# Reading a nanobody interface through its mutations

The starting design was a 121-residue nanobody, modelled against the edge strands and nearby loops of a fibronectin type-III domain-containing, subtilisin-like protease from malvid plants.

Target sequence: MGEFTCLPNAAIGGSELNYPSFAANFRGGVQNGRLEYKRTVTNVGSLTSSYAVQVEVSKGVSVIVKPKILSFSKLGQKLSYKVTIVGKSKRSSDSSFGSLTWVSEKYRVRSPIAITWQ

Starting nanobody: QVQLQESGGGLVQAGGSLRLSCAASRSNGIILIANWYRQPPGMQRELVATINSEGDTYYADSVKGRFTISRDRARNTVYLQMNSLKPEDTGVYYCNAVIQFPGSTAWRSYWGQGTQVTVSS

The two are predicted to dock like this:
Amino acid sequence: MGEFTCLPNAAIGGSELNYPSFAANFRGGVQNGRLEYKRTVTNVGSLTSSYAVQVEVSKGVSVIVKPKILSFSKLGQKLSYKVTIVGKSKRSSDSSFGSLTWVSEKYRVRSPIAITWQ
Amino acid sequence: QVQLQESGGGLVQAGGSLRLSCAASRSNGIILIANWYRQPPGMQRELVATINSEGDTYYADSVKGRFTISRDRARNTVYLQMNSLKPEDTGVYYCNAVIQFPGSTAWRSYWGQGTQVTVSS
């Protein structure tokens, strides 16, 4: 639960690096589902920079990101953020897609979000 | 190309205050993130403060507690209130913002030309 294991060298500020997706699988017909993820990112971009989060999701899904700003003061600095995905009850076999993007003055770093109800 | 216009810089004695303003040449965009940077004489540009679309903020340690970044959503303008100014705050202050304008598919980064702040002892 408390550790993201997809990429040990997840980086922010490099246009060639892909961030892992967020995948959530909820039980269909149940009250709202809730999952939390923690991600740690390493600054490989500008020496000092701030990133604001932009979330795009479909109806029935809420994504809460903490903090909503990641500010780096040096290259190689590691910062962490938490993502909470809340899916309103839906039928089995439904799905929803979205994205979470960190945006700075120079860089965009996009993580796809895939949500399924079984 | 759209540019941001900074204003409010000038000469002030240590302990004084200044309020910087930053406005885009077109006022109807949505600002995702805005930053103030400064470049002290002979030094490289450094991030001073950040505000996002929801009003969350970040401050460099050197200005925390003295500077306040804010925005006026109706005027689509970003401000930096600078209190208790020190000679070390002297430099050129630059506004940066990532904005999406109506009719555009992209979030684009814009910079101002800078405004001089000089704090005398």

Numbering runs sequentially along each chain, without an antibody scheme. In CDR1, L32 lay against target Q54 and V103, and I33 against target S50, Y51 and A52. In CDR2, T50 hydrogen-bonded to target S50 and joined N52 and D56 around target I69, while E54 formed a salt bridge with target K68 and Y58 rested on target S71. CDR3 reached target Q54 and R108 through W107, and target E105 through S109. Framework residues L47 and W111 met target S49 and E105, respectively.

All structures and binding changes here were computed, with outcomes reflecting how a structure predictor rated each interface, and none was measured. Each design was compared with the parent sequence, meaning the best one up to that point.

## L32M and I33V

Together, L32M and I33V were predicted to bind far more weakly. Flexible methionine replaced the leucine on target Q54 and V103, and a shorter valine replaced the isoleucine on target S50, Y51 and A52. No reliable pose emerged, and either mutation could have been responsible.

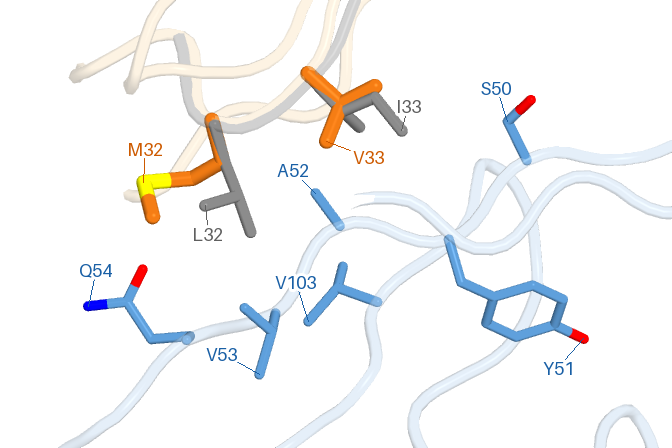
L32M and I33V overlaid on the parent's pose near target S50, A52, Q54 and V103, with old side chains gray, new ones orange and target residues blue. Throughout, dashed lines are the polar contacts of just the one model drawn; the discussion ignores those that don't recur across predictions.

## D56S and Y58F

The D56S and Y58F design scored far below the parent and could not be placed with confidence. It removed a negative charge beside target K68 and I69, and the hydroxyl from the ring on target S71. Either polar group may have mattered.

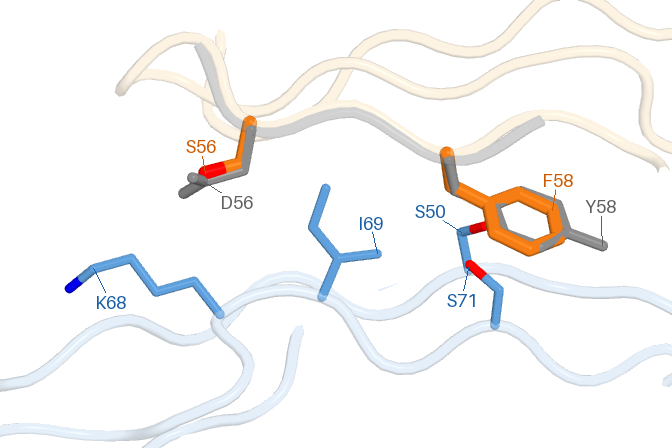
D56S and Y58F with target K68, I69 and S71.

## N35Y

N35Y was predicted to be severely damaging. The asparagine had only grazed target S50, yet tyrosine left the pose uncertain. A large ring probably did not fit in that space.

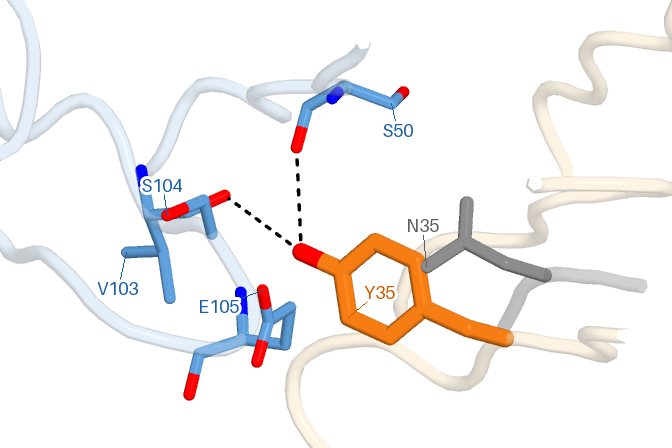
N35Y with target S50, V103, S104 and E105.

## Y58R and N96D

With Y58R and N96D, the modelled interaction got much weaker. Arginine replaced the ring on target S71, while aspartate put a negative charge where N96 had brushed the acidic target E105. Charge repulsion was plausible, but no dependable pose supported it.

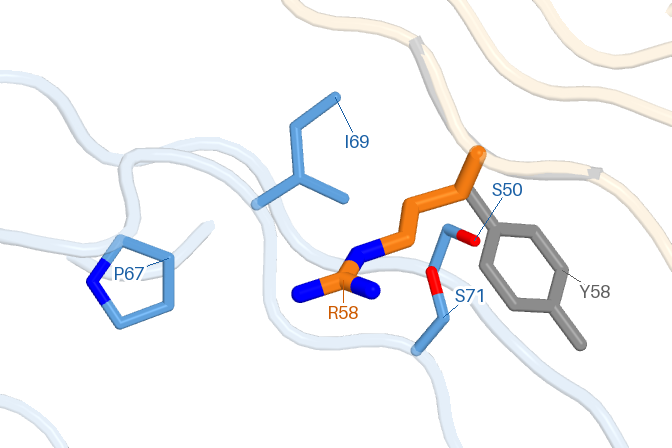
Y58R overlaid on the parent's pose near target I69 and S71.

## E54P

E54P was expected to be a weaker binder. Proline made no lasting target contact, so the salt bridge to target K68 disappeared, which likely accounted for some of the decline. L32 also lost target V103, although W107 picked up target T101.

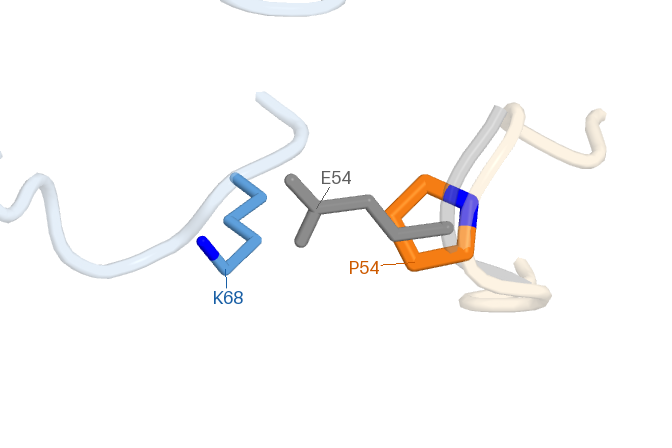
E54P beside target K68.

## Y58Q and W107L

Combining Y58Q with W107L gave much weaker predicted binding and no trustworthy pose. Both mutations removed aromatic rings, one from target S71 and the other from target Q54. W107's hydrogen bond to target R108 involved backbone, but the ring may have helped position it.

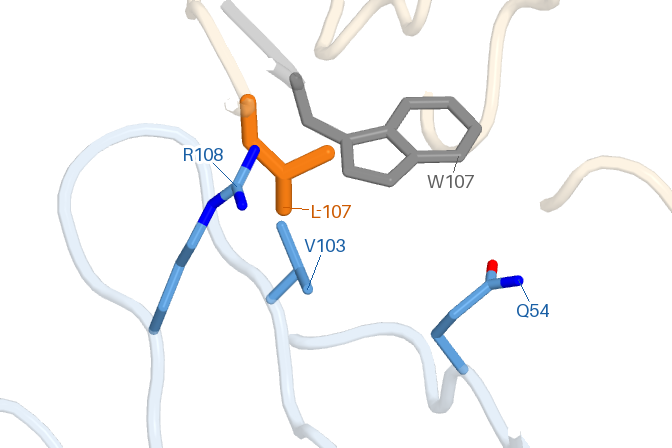
W107L overlaid on the parent's pose near target Q54, V103 and R108.

## A106E

A106E was predicted to bind more tightly and became the new parent sequence. Neither alanine nor glutamate at this CDR3 position touched the target consistently, so the contacts did not explain the gain. Longer-range attraction to target R108 was one possibility.

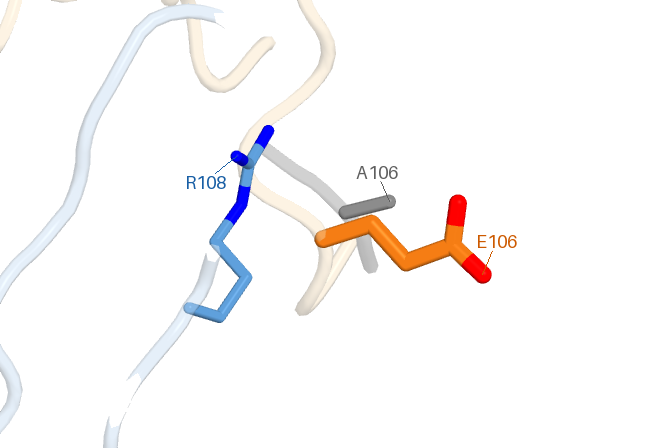
A106E with target R108.

## V98L

V98L scored well below the new parent. In CDR3, valine had rested on target V103, and leucine extended to target S104 and E105 too. N35 gained a hydrogen bond to target S50, but T50 lost its own, and L47 let go of target T48 and S49. The extra bulk seemed to shift the nanobody.

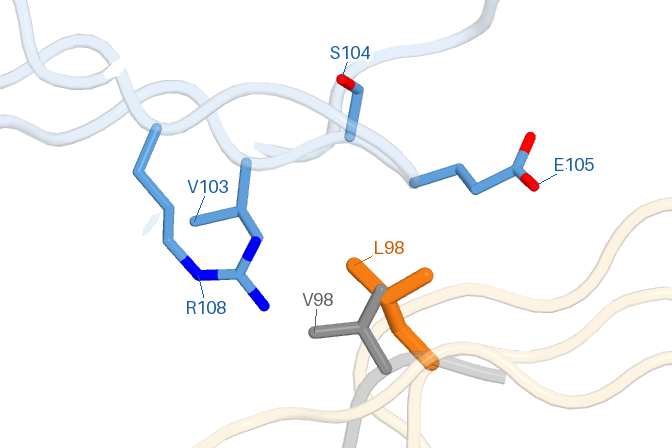
V98L with target V103, S104 and E105.

## S109K

The modelled interaction weakened sharply with S109K, even though it put a positive charge beside an acidic residue. Serine's hydrogen bond to the backbone of target E105 gave way to one with the backbone of target K106, and no salt bridge formed. Despite new contacts elsewhere, L32 lost target A52 and V103, and L47 lost its bond to target T48.

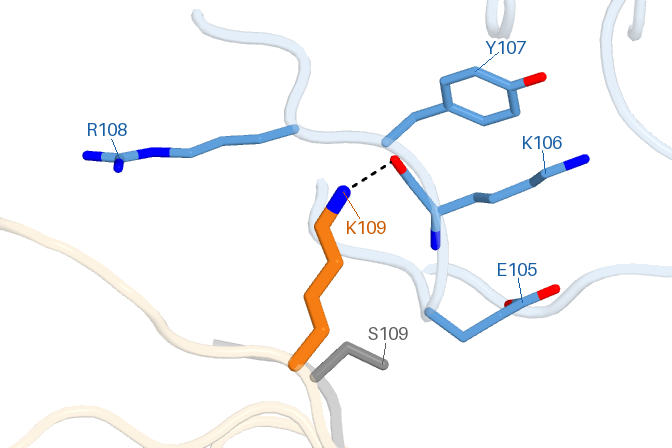
S109K with target E105, K106 and R108.

## S109R

S109R was also expected to be a far weaker binder, this time without a credible pose. As with lysine, a long side chain apparently could not reproduce serine's close approach to the backbone of target E105.

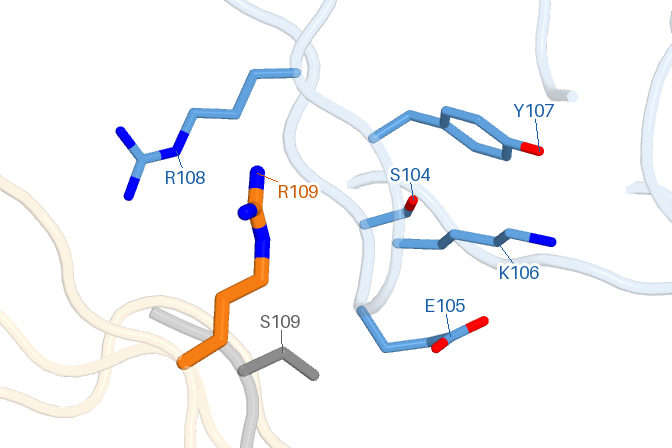
S109R with target S104, E105 and K106.

## L32Y

L32Y was predicted to bind more weakly. In the parent, leucine covered target A52 and V103, whereas tyrosine met only target Q54. W107 gained contact with target V103 and R108, but the ring at 32 seemed a poorer match for that small hydrophobic patch.

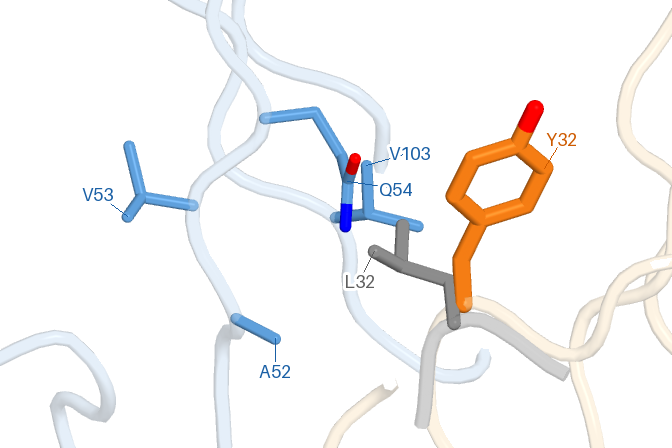
L32Y with target A52, Q54 and V103.

## I33S

I33S was predicted to be highly damaging, and the nanobody's placement became uncertain. Small, polar serine presumably could not replace the nonpolar surface that isoleucine had laid across target S50, Y51 and A52.

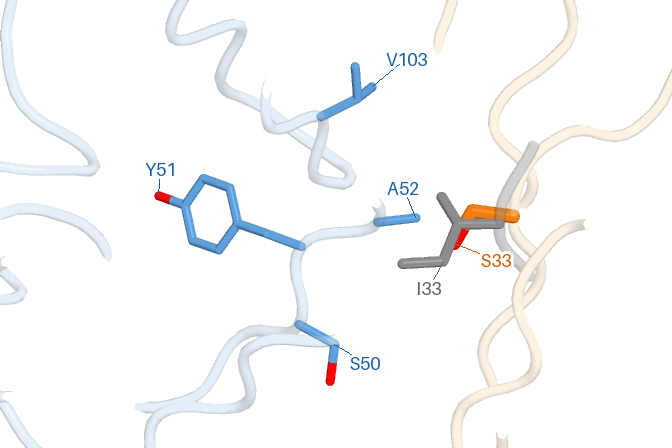
I33S overlaid on the parent's pose near target S50, Y51 and A52.

## Y58R and V98L

Pairing Y58R with V98L scored far below the parent. Position 58 moved from target S71 to I69, and leucine reached past target V103 to S104. The same L47 and T50 contacts vanished as with V98L alone, suggesting that leucine was enough to cause the drop.

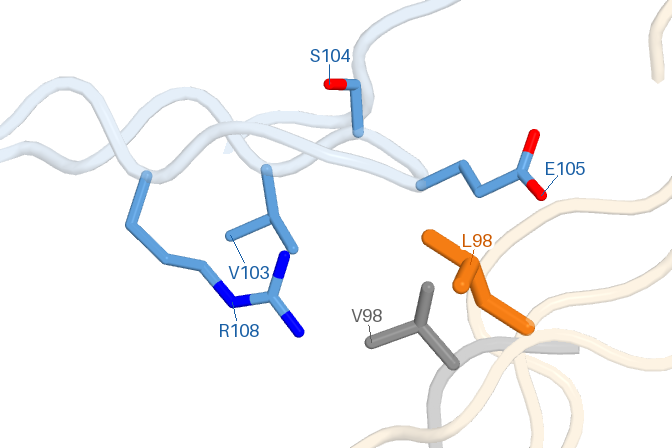
V98L with target V103 and S104.

## L32I and N35S

L32I with N35S was predicted to be tolerated, with little change, and the parent was kept. Isoleucine held on to target V103 while trading target A52 for Q54, and serine still skimmed target S50. L47 lost contacts as D56, N96 and W107 gained some. These modest substitutions seemed to fit where tyrosines had not.

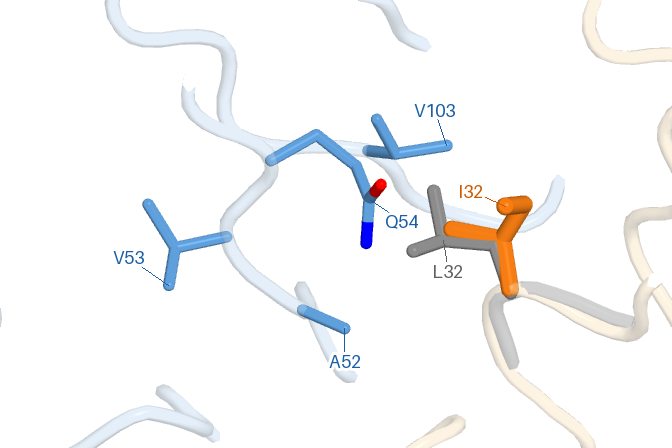
L32I with target A52, Q54 and V103.

## L32M and S109H

Predicted binding was much weaker for L32M with S109H, and no convincing pose remained. The pair replaced the branched side chain on target A52 and V103 and the small hydroxyl beside target E105. Both positions had been sensitive alone, so the cause was ambiguous.

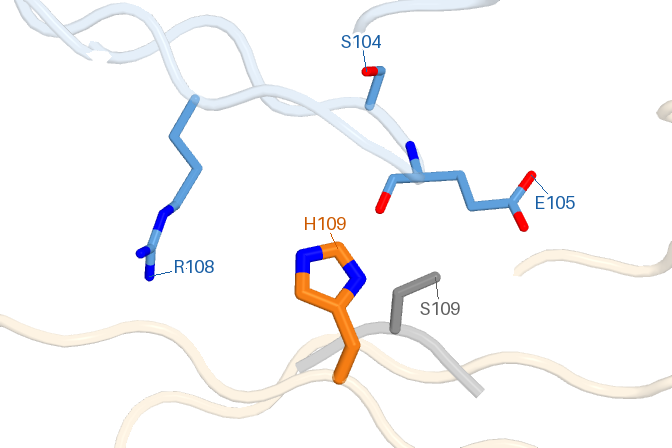
S109H with target S104, E105 and R108.

## D56P and S109G

D56P and S109G together were expected to make a much weaker binder. Proline constrained the backbone beside target I69, while glycine removed the side chain facing target E105. The pose was too uncertain to separate their effects.

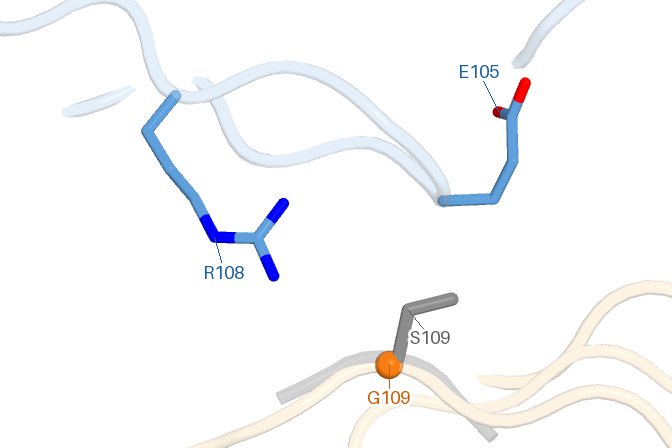
S109G overlaid on the parent's pose near target E105 and R108.

## I33M and R108K

With I33M and R108K, the modelled interaction got stronger, and both mutations were kept. Methionine retained target S50, Y51 and A52 and also reached target S104. The nanobody's K108, like the arginine before it, only brushed the target's R108. Methionine's longer reach was an appealing explanation, but neither mutation was tested alone.

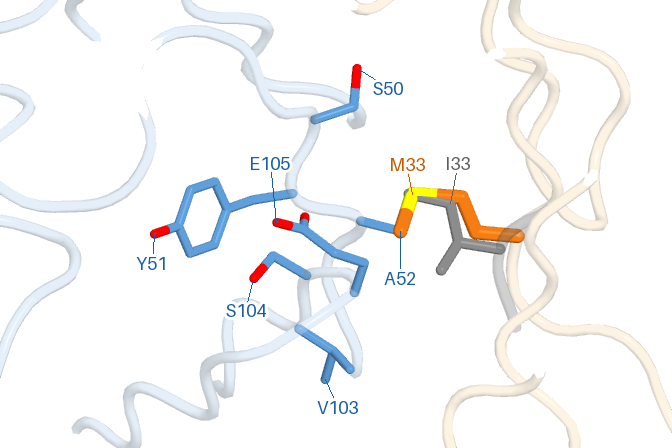
I33M with target S50, Y51, A52 and S104.

## The resulting nanobody

The best design overall carried I33M, A106E and R108K. It was predicted to bind far more tightly than the start, with a confidently modelled interface.

Final nanobody: QVQLQESGGGLVQAGGSLRLSCAASRSNGIILMANWYRQPPGMQRELVATINSEGDTYYADSVKGRFTISRDRARNTVYLQMNSLKPEDTGVYYCNAVIQFPGSTEWKSYWGQGTQVTVSS

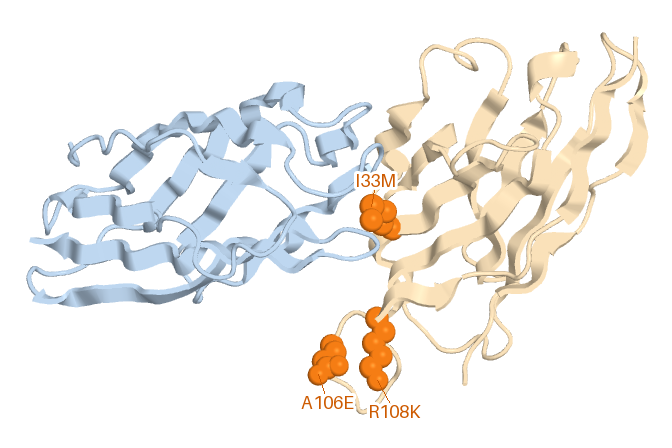
The final complex, with the target pale blue, the nanobody pale orange and side chains that differ from the start as orange spheres.

## What this target wants from a binder

The predictions favored nonpolar side chains in CDR1: leucine or isoleucine at 32 against target V103, and isoleucine or methionine at 33 across target S50 to A52. They also favored glutamate at 54 opposite target K68, compact valine at 98, and serine at 109 against the backbone of target E105. Glutamate at 106 helped without a steady contact.

The final model also rested on L47 along target T48 to S50, T50 bonded to target S50, N52 and D56 on target I69, and Y37 and W111 at target E105. Aromatic Y58 and W107 lay on target S71 and Q54. Replacing D56, Y58 or W107 always scored poorly, though only ever alongside another mutation.

The predictions argued against tyrosine at 32 or 35, serine at 33, proline at 54, leucine at 98 and long basic residues at 109. Extra local contact was no advantage when the nanobody lost its hold elsewhere.